User: The target is the DUF6985 domain-containing protein from Bacillales.
Target sequence: MHFRNDMSHFLHRVEMALFTYYQENYLEYRELVGEDEADKVTPEIQTIAELNSFVTPTELIVRRVRENGIRRLGLLFDCCWDDNGVGVRIENESIVEIGYQDIVL
Starting binder sequence: MTFEEAREIVKARLRELLPNMSPELSPFDIIELAAIEIALIGDLEINDEDDVTFTPEQLKILFDIVEEVFYYNYLEKLNQ

Modelled complex:
């Protein structure tokens, strides 16, 4: 078992999910921040790598006790388009929700 | 005790547990296990309810510990 390689594959899945979330939502965020700020905080991007400049991991939260056999983890990120940041809820091996940080708290 | 000071204790605990574990464990199972072991030594006080939280810096240390333990275990199996 190569933990570091397995973690790299998982983190890539998270990046892909965040990229999909961004692509589905950034036009709405551009409207909220206005055209003067939109290119700074919600640019059009073509690659996952470009997203990494606008999102910074802040915490991993691990639930100590499984409920109904479900392992729960949460990833929290600061992001440029929303002071509330973004969270990724993980149940077992699945990303089940991306949204505001309270979905992982 | 800081997470850095607990490093060798956590490594020793993982070395006791990993040889008897399924080779099909995911990275998430290992993270969960390590979080539970760290909480038992009292190094992460933010978890007096249900959760253990890692900052990015703490995660780097965790990954180094886990990778070292797995690499050492792999080498021992080759020598048998």
């Amino acid at each position: 078992m190569h933990f570091r390689n397995d973690m790299s594959h998982f983190l890539h899945r998270v990046e892909m999910a965040l990229f999909t979330y961004y692509q589905e939502n950034y036009l709405e965020y551009r409207e909220l921040v206005g055209e003067d700020e939109a290119d700074k905080v919600t640019p059009e991007i073509q690659t996952i790598a470009e997203l990494n400049s606008f999102v910074t991991p802040t915490e991993l939260i691990v639930r100590r006790v499984r409920e109904n056999g479900i392992r729960r983890l949460g990833l929290l990120f600061d992001c440029c388009w929303d002071d509330n940041g973004v969270g990724v809820r993980i149940e077992n091996e699945s990303i089940v929700e991306i949204g505001y940080q309270d979905i992982v708290l | 005790m800081t997470f850095e000071e607990a490093r060798e204790i956590v490594k020793a605990r993982l070395r006791e547990l990993l040889p008897n574990m399924s080779p099909e464990l995911s990275p998430f199972d290992i993270i969960e296990l390590a979080a539970i072991e760290i909480a038992l030594i009292g190094d992460l006080e933010i978890n007096d309810e249900d959760d253990v939280t890692f900052t990015p810096e703490q995660l780097k240390i965790l990954f180094d510990i886990v990778e070292e333990v797995f690499y050492y275990n792999y080498l021992e199996k080759l020598n048998q």
Structures and binding outcomes here are all computational estimates drawn from predicted interfaces; nothing has been measured. Take S26A/A35S/P56V/F70L first. In the binder, loop residue Ser26 hydrogen-bonds to the target's Glu93, Ala35 in helix 2 rests on its Val62, and in helix 3 Pro56 meets its Thr58 while Phe70 grazes its Met1 and Phe3. How does this variant compare with the start?

Reply: It is computed to be unfavorable, so the starting design stays the best design so far. Binder Ala26 only grazes the target's Arg71 and Glu93, while Val56 gains backbone pairing with Thr58 and Ser35 still rests on Val62. Leu70 stays marginal, near Phe3 and Asp6. Losing the serine's polar contact with Glu93 may contribute, but the four mutations can't be separated.

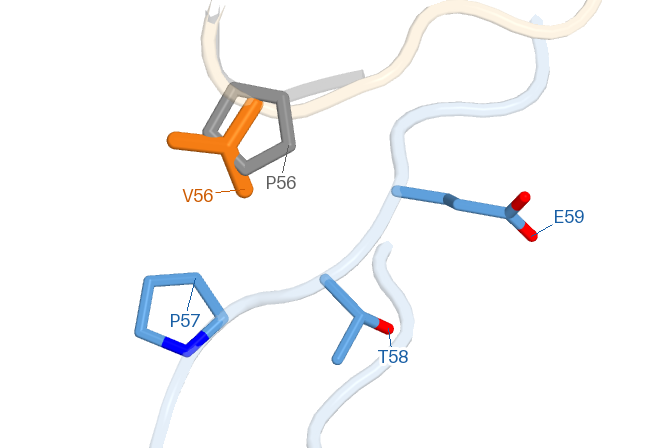
P56V on the binder beside the target's Pro57, Thr58 and Glu59, with the old side chain gray, the new one orange and the target blue. Only one of the repeated predictions is pictured each time, with dashes for its possible hydrogen bonds; the text goes by what most predictions agree on, which may be fewer bonds.

User: What about P27E/I30F/A35G/V66A? In helix 2, binder Pro27 packs against the target's Phe3, Asp6 and Met7, Ile30 brushes Phe3, and Ala35 covers Val62. Val66, in helix 3, also packs on Phe3.

Reply: Predicted binding is much weaker, and the best design so far is unchanged. The model finds no reliable placement for this variant, so there are no new contacts to read. Glycine is flexible and could loosen helix 2 at position 35, but that is only one suspect among four.

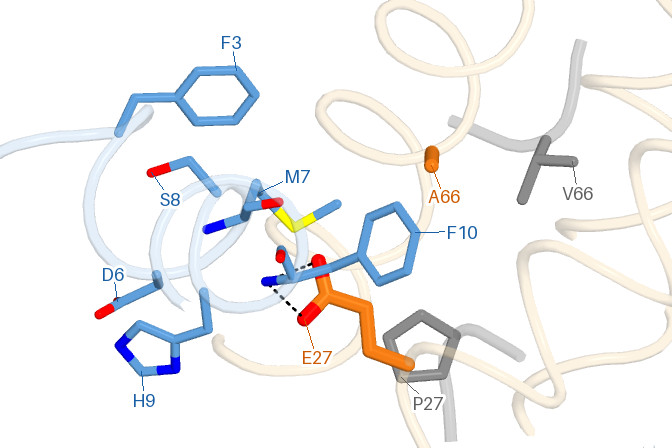
P27E and V66A on the binder, near the target's Phe3, Met7, Ser8 and Phe10.

User: Now E32R/F54M/D64E/F70R. Binder Glu32, in helix 2, forms a salt bridge with the target's Arg66 and packs on Arg71. Phe54 lies in strand 1, pairing through its backbone with Leu60 and covering Leu60 and Val62. In helix 3, Asp64 bridges to Arg4 and Phe70 grazes Met1 and Phe3.

Reply: This variant is predicted to be very harmful and is not carried forward. Its pose is too uncertain to show what replaces the old contacts. Arg32 would put positive charge where the target already presents two arginines, so repulsion is a likely part of the problem.

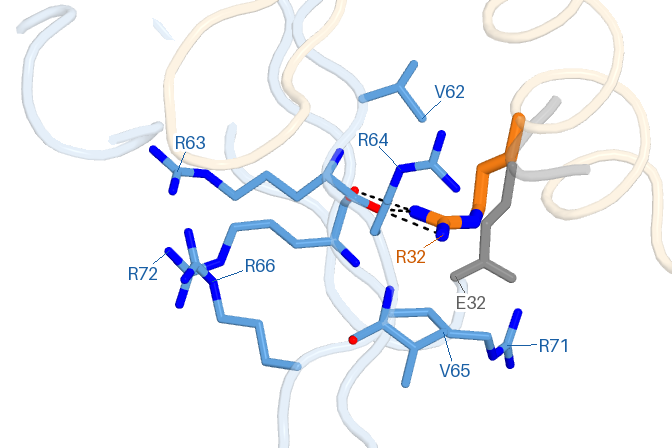
E32R on the binder, facing the target's Arg66 and Arg71.

User: And A39D/T53M/E67Q? Binder Ala39 in helix 2 packs on the target's Arg64, Thr53 in strand 1 on Glu59, and Glu67 in helix 3 forms a salt bridge with Arg4.

Reply: The set is predicted to be harmless, about level with the best design so far, which stays in place. Asp39 gains a salt bridge with the target's Arg64, Met53 moves over to Ile61, and Gln67 hydrogen-bonds to Arg4 and touches Phe3. Elsewhere, binder Pro27 loses Met7 and Ile31 loses Phe3, so gains and losses may roughly cancel.

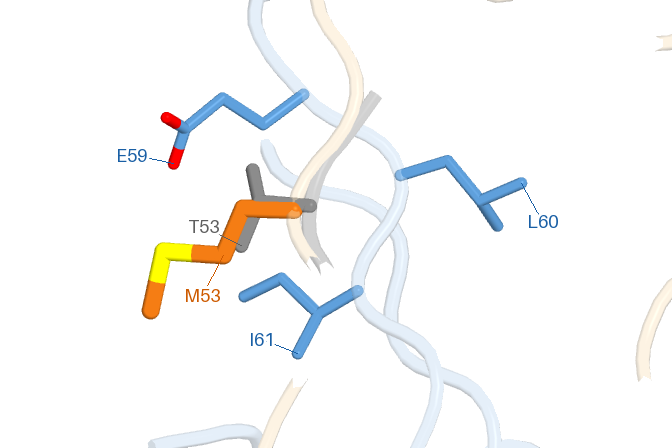
T53M on the binder, beside the target's Glu59, Leu60 and Ile61.

User: Next, S26T/E32M/D50G/V52I. Ser26 and Glu32 have the target contacts already described. Binder Asp50, in a loop, pairs through its backbone with the target's Arg64; Val52, in strand 1, pairs with Val62 and packs on Arg64.

Reply: Predicted binding is far weaker, and the variant is dropped. With no dependable pose, the contacts can't settle why. Methionine carries no charge to answer the target's Arg66 and Arg71, which makes E32M a reasonable suspect.

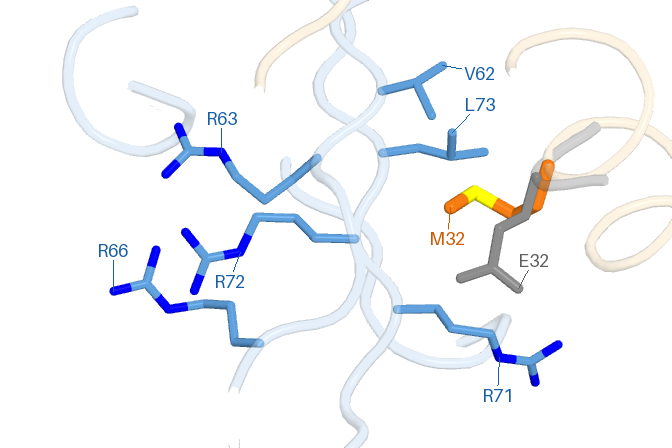
E32M on the binder, near the target's Arg66 and Arg71.

User: Try S26L/D29N/L59K. Binder Asp29, in helix 2, bridges to the target's Arg66 and Arg71, though it also sits near the like-charged Glu93. Leu59, in helix 3, packs on Leu60, and Ser26 still bonds to Glu93.

Reply: That combination is computed to be strongly unfavorable, leaving the best design so far as it was. The predicted placement is unreliable. Asn29 gives up the negative charge facing two arginines, and Lys59 sets a charge against a greasy leucine; either could hurt.

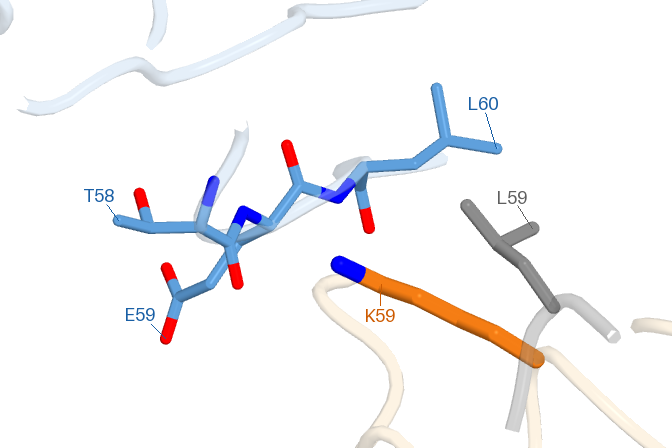
L59K on the binder, laid onto the earlier design's pose, beside the target's Thr58, Glu59 and Leu60.

User: What of E24L/F28I/A39E/L59N? Binder Glu24, in a loop, has no steady target contact. Phe28, in helix 2, packs on the target's Phe10, Arg71, Leu73 and Glu93; Ala39 touches Arg64 and Leu59 touches Leu60.

Reply: It is predicted to be very harmful, so nothing carries over. Again the model can't place the binder with confidence. Asn59 is polar where the old leucine met the target's Leu60, a plausible cost, though its companions may matter as much.

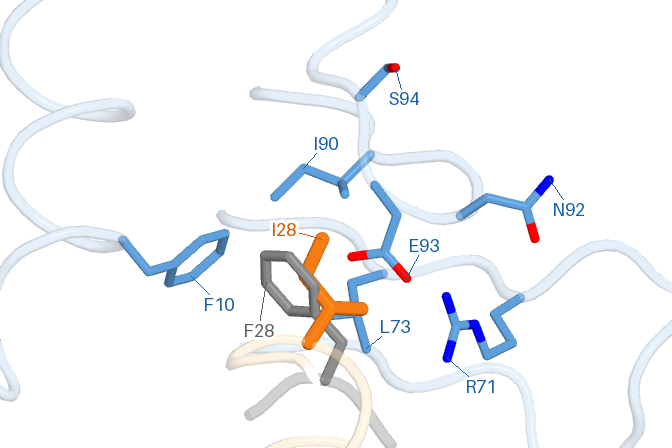
F28I on the binder, near the target's Phe10, Arg71, Leu73 and Glu93.

User: Consider D29Q/I31Q/D50E/T53Y. Asp29 bridges to the target's Arg66 and Arg71, binder Ile31 in helix 2 packs on Phe3 and Met7, Asp50 pairs with Arg64, and Thr53 rests on Glu59.

Reply: Much weaker binding is predicted, and the best design so far stands. No trustworthy contacts emerge. Gln31 would bring a polar group to an oily patch while Gln29 drops a useful charge, so both are likely, unproven contributors.

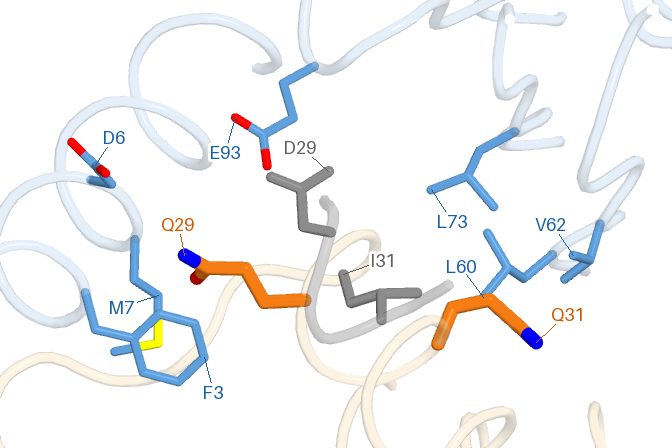
I31Q and D29Q on the binder, near the target's Phe3, Met7, Leu73 and Glu93.

User: Then L25V/S26T/P27E/F28E. Binder Leu25, in the loop, lacks a steady target contact. Ser26 bonds to the target's Glu93, Pro27 packs on Phe3, Asp6 and Met7, and Phe28 covers Phe10, Arg71, Leu73 and Glu93.

Reply: This one is predicted to be helpful and becomes the best design so far. Thr26 keeps the bond to Glu93. Glu27 hydrogen-bonds to the target's Ser8 and to the backbone of His9 and Phe10. Glu28 keeps its predecessor's packing and adds a salt bridge with Arg13, despite lying near Glu93. Binder Ile31 shifts to Phe10 and Leu73, and Glu32 now bridges to Arg71 too. The added negative charge probably suits this arginine-rich surface, though the gain belongs to the set.

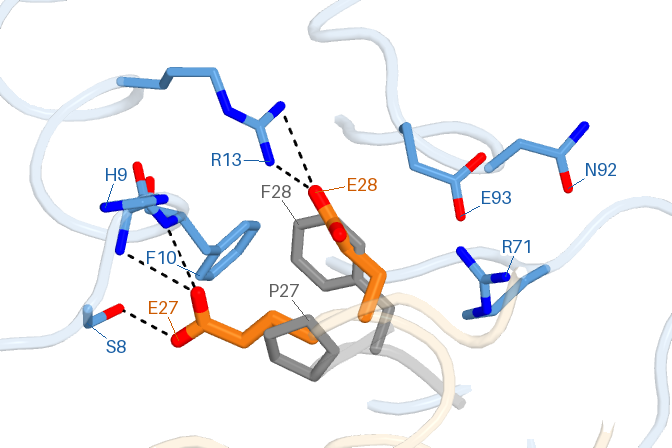
F28E and P27E on the binder, near the target's Ser8, His9, Phe10, Arg13 and Arg71.

User: From there, T26S/E28F/A35L/V52P? Thr26 bonds to the target's Glu93, Glu28 bridges to Arg13, Ala35 rests on Val62, and Val52 pairs with Val62 along the strand.

Reply: It is computed to be highly unfavorable and is set aside. The pose is not credible enough to read. Ser26 and Phe28 were both present in the starting design, so suspicion leans toward the other two: proline tends to interrupt strand pairing, and leucine is bulkier than alanine.

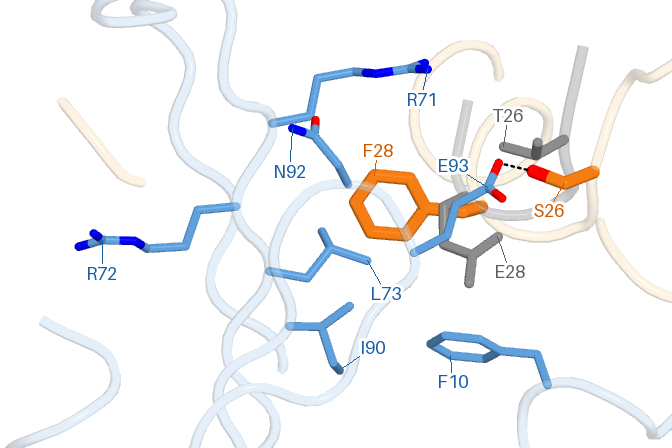
E28F and T26S on the binder, near the target's Phe10, Arg71, Leu73 and Glu93.

User: How about E49K/V52I/P56A? Binder Glu49, in a loop, makes a backbone hydrogen bond to the target's Arg64. Val52 pairs with Val62 and packs on Arg64, while Pro56 packs on Thr58.

Reply: Predicted binding is stronger, and this variant takes over as the best design so far. Lys49 reaches the backbone of the target's Leu105 and packs there, although it lies near the like-charged Arg63. Ile52 keeps the old contacts, Ala56 adds backbone pairing with Thr58, and binder Asp50 gains a salt bridge with Arg64. These extra polar contacts may explain the gain, but no single mutation can claim it.

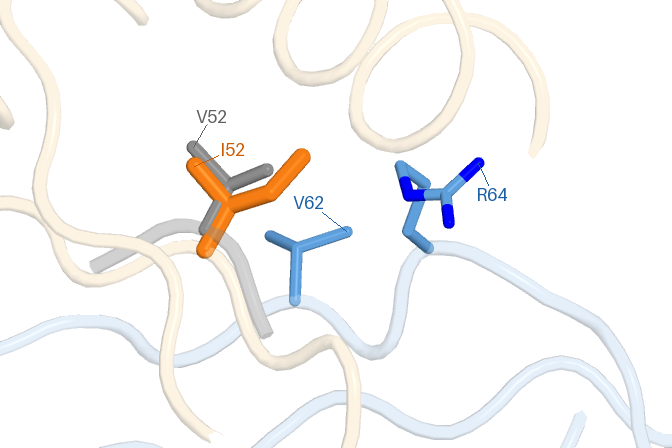
V52I on the binder, beside the target's Val62 and Arg64.

User: Now E27D/E28D/E32R/F63L. Glu27 bonds around the target's Ser8, His9 and Phe10; Glu28 bridges to Arg13, and Glu32 to Arg66 and Arg71. Binder Phe63, in helix 3, packs on Phe10 and Leu11.

Reply: The variant is predicted to be severely harmful, and the best design so far remains. The model offers no firm pose. Arg32 again sets positive charge against arginines, the simplest suspect in a crowded set.

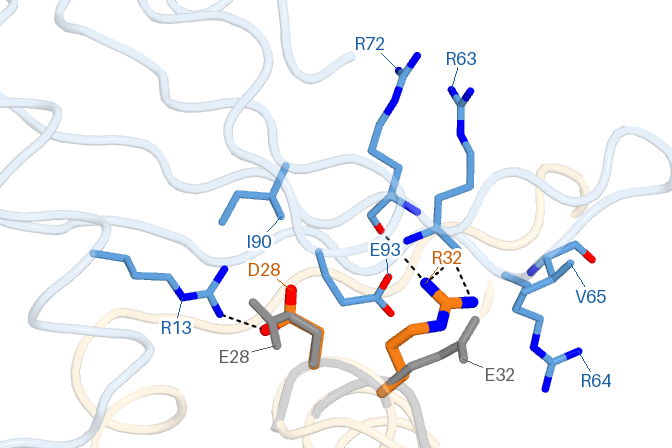
E28D and E32R on the binder, near the target's Arg13, Arg63, Arg64 and Glu93.

User: And I31M/K49F/D50V/T55H? Ile31 packs on the target's Phe10 and Leu73, Lys49 holds Leu105, and Asp50 pairs with and bridges to Arg64. Binder Thr55, in a loop, grazes Thr58.

Reply: Predicted binding is much weaker, so it is not kept. Here the contacts can be read. Met31 touches the target's Phe10 and Leu60, and His55 gains a hydrogen bond to Glu59. But Phe49 finds no steady partner, Val50 merely grazes Arg64, and binder Asp29 loses its bridge to Arg66. Lost charge pairing is a likely reason.

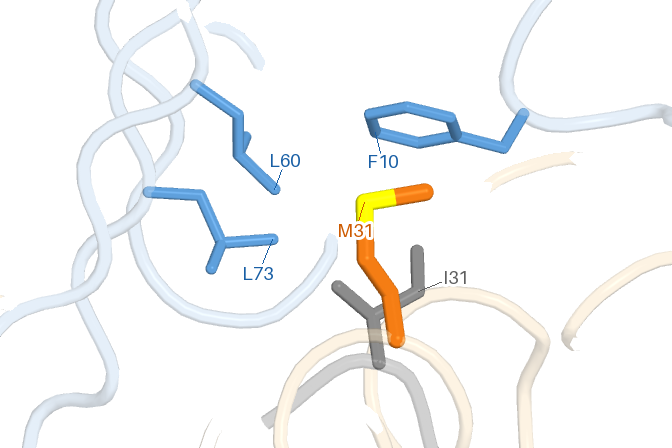
I31M on the binder, near the target's Phe10, Leu60 and Leu73.

User: What about E27D/F63I/E67Q/Y71L? Glu27 bonds around the target's Ser8, His9 and Phe10, Phe63 packs on Phe10 and Leu11, and Glu67 packs on Asn5. Binder Tyr71, in helix 3, bonds to the backbone of Met7 and His9.

Reply: It is computed to be very unfavorable and goes no further. Asp27 keeps Phe10 but loses its hydrogen bonds and lies near the target's Asp6. Ile63 retains only Leu11, Gln67 touches Asn5 and Met7, and Leu71 moves to Phe3. Aspartate is shorter than glutamate, which may cost those bonds; leucine can't replace tyrosine's either.

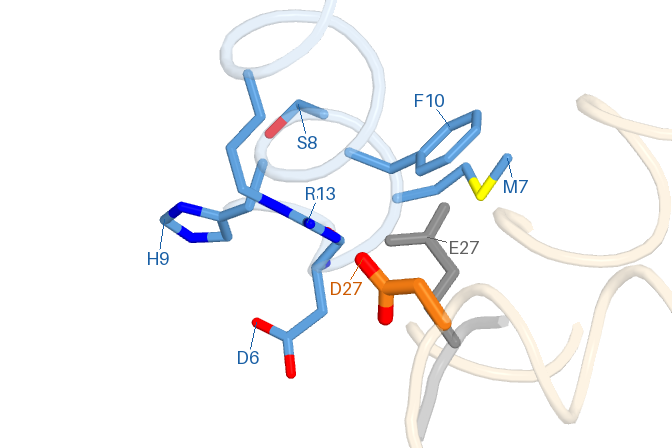
E27D on the binder, near the target's Asp6, Ser8, His9 and Phe10.

User: Next is E28D/E32D/A35K/F63V. Glu28 bridges to the target's Arg13, Glu32 to Arg66 and Arg71, Ala35 rests on Val62, and Phe63 packs on Phe10 and Leu11.

Reply: A large loss is predicted, and the best design so far holds. The interface isn't modelled reliably. Lys35 would place a bulky charge at the target's oily Val62, one plausible fault among several.

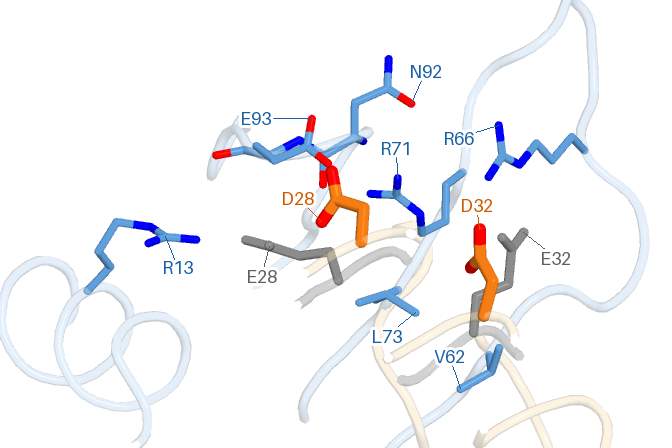
E28D and E32D on the binder, laid onto the earlier design's pose, near the target's Arg13, Arg66, Arg71 and Glu93.

User: Try E28Q/I31W/D51N/T53R. Glu28 bridges to the target's Arg13, and Ile31 packs on Phe10 and Leu73. In strand 1, binder Asp51 bridges to Arg63 and Thr53 packs on Glu59.

Reply: This is predicted to be very harmful, and it is discarded. Gln28 bonds to the backbone of the target's Arg71 and Glu93, Trp31 packs on Phe10, Leu60 and Leu73, and Arg53 bridges to Glu59. Yet the bridges to Arg13 and Arg63 vanish, as do binder Asp29's to Arg66 and Glu32's to Arg71. Lost negative charge probably outweighs the new contacts.

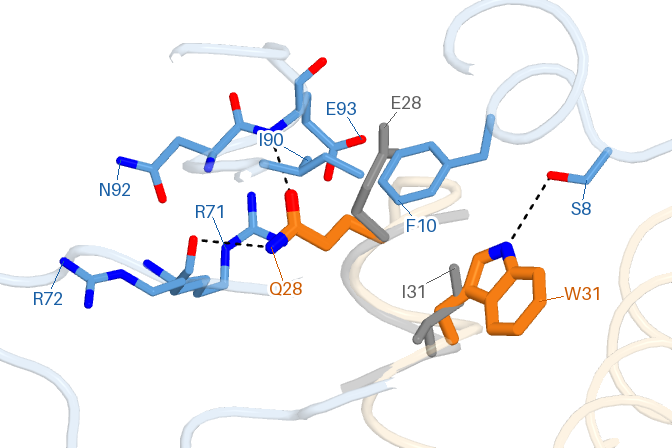
E28Q and I31W on the binder, near the target's Phe10, Arg71 and Glu93.

User: And F54L/F63H/E67Q? Phe54 pairs with the target's Leu60 and covers Leu60 and Val62, Phe63 packs on Phe10 and Leu11, and Glu67 packs on Asn5.

Reply: Predicted binding is far weaker, leaving the best design so far in place. The pose shifts. Leu54 keeps its pairing but loses Val62, His63 retains only Leu11, and Gln67 just brushes Met7 and Ser8. Binder Glu28 trades Arg13 for Arg71. Histidine is more polar than phenylalanine, a likely drawback among the target's oily side chains.

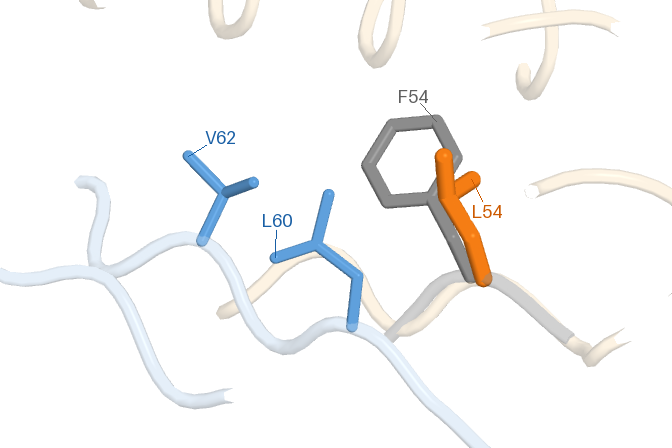
F54L on the binder, beside the target's Leu60 and Val62.

User: Now E27D/D51T/F54Y/L75F. Glu27 bonds around the target's Ser8, His9 and Phe10, Asp51 bridges to Arg63, and Phe54 covers Leu60 and Val62. Binder Leu75, in helix 3, has no steady contact.

Reply: It is computed to be strongly unfavorable and isn't adopted. No pose is secure enough to interpret. Thr51 lacks the charge that answered the target's Arg63, so that loss may contribute.

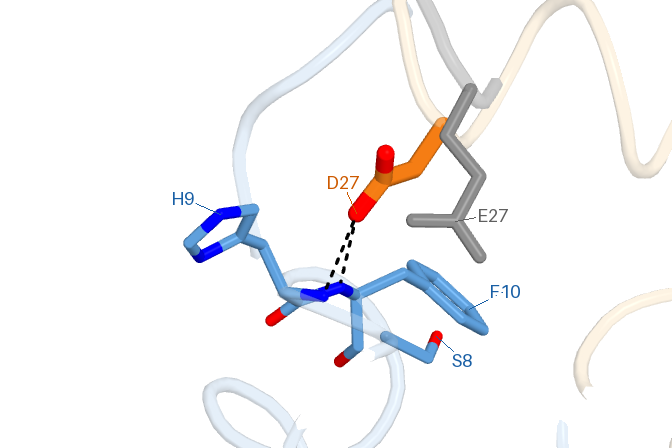
E27D on the binder, near the target's Ser8, His9 and Phe10.

User: What about R15K/L44I/L62V/E67A? Binder Arg15 in helix 1 and Leu44 in a loop have no steady target contacts. In helix 3, Leu62 grazes the target's Leu60 and Glu67 packs on Asn5.

Reply: The set is predicted to be helpful and becomes the best design so far. Val62 packs properly on the target's Leu60, while Ala67 only grazes Asn5. Lys15 and Ile44 still make no steady contact. Binder Thr53 gains Ile61, Leu59 gains Pro57, and Phe63 gains Leu75, although Phe54 loses Val62 and Tyr71 loses Met7. Better oily packing may explain the result.

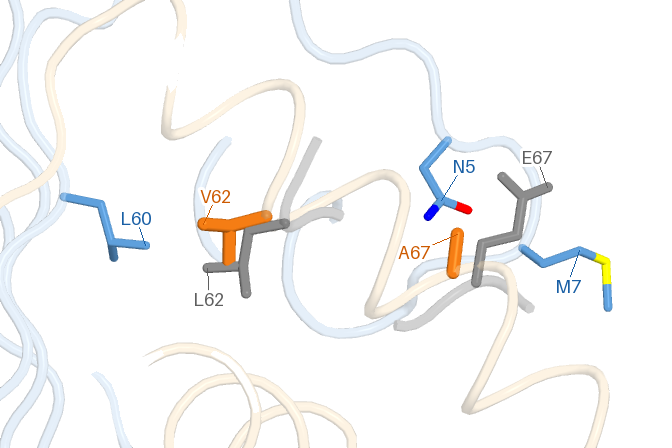
E67A and L62V on the binder, near the target's Asn5, Met7 and Leu60.

User: Which design ends up on top, and what does this target want from a binder?

Reply: The last variant is the overall best, with predicted binding far stronger than the start's.
Final binder sequence: MTFEEAREIVKARLKELLPNMSPEVTEEDIIELAAIEIALIGDIEINDKDDITFTAEQLKIVFDIVAEVFYYNYLEKLNQ

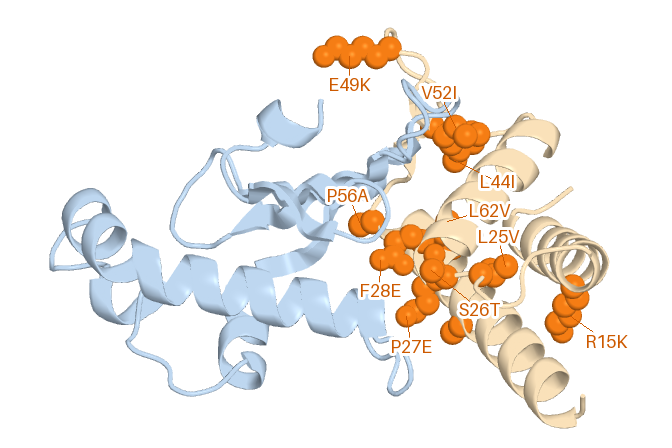
The whole final complex, with the target pale blue, the binder pale orange and the side chains changed from the start shown as orange spheres.

The predictions favor negative charge facing the target's arginines. Binder Asp29 and Glu32 answer Arg66 and Arg71, Glu28 answers Arg13, and Asp50 and Asp51 answer Arg64 and Arg63. Every replacement tried at 29, 32, 50 and 51 sits in a much weaker predicted variant, including the shorter Asp32 and longer Glu50. Arginine at 32 fares badly twice. At 27, glutamate appears in a helpful set, while aspartate appears only in harmful ones.

Oily side chains suit the middle: Ile31, Phe54, Leu59 and Phe63 meet target residues such as Phe10, Leu11 and Leu60. Polar or differently shaped replacements there all belong to losing sets. Ala35 should probably stay small and uncharged beside Val62, and position 26 seems to want a small hydroxyl residue near Glu93.

Along the edge, strand 1 needs its backbone pairing with the target's Leu60, Val62 and Arg64, so proline is a poor bet there. Some positions look more forgiving: Met53 and Gln67 are harmless together with A39D, and Lys49, Ile52 and Ala56 arrive in a helpful set.

Most mutations were tried in groups, so these are leanings rather than isolated effects. Whether any of these designs really binds is unknown.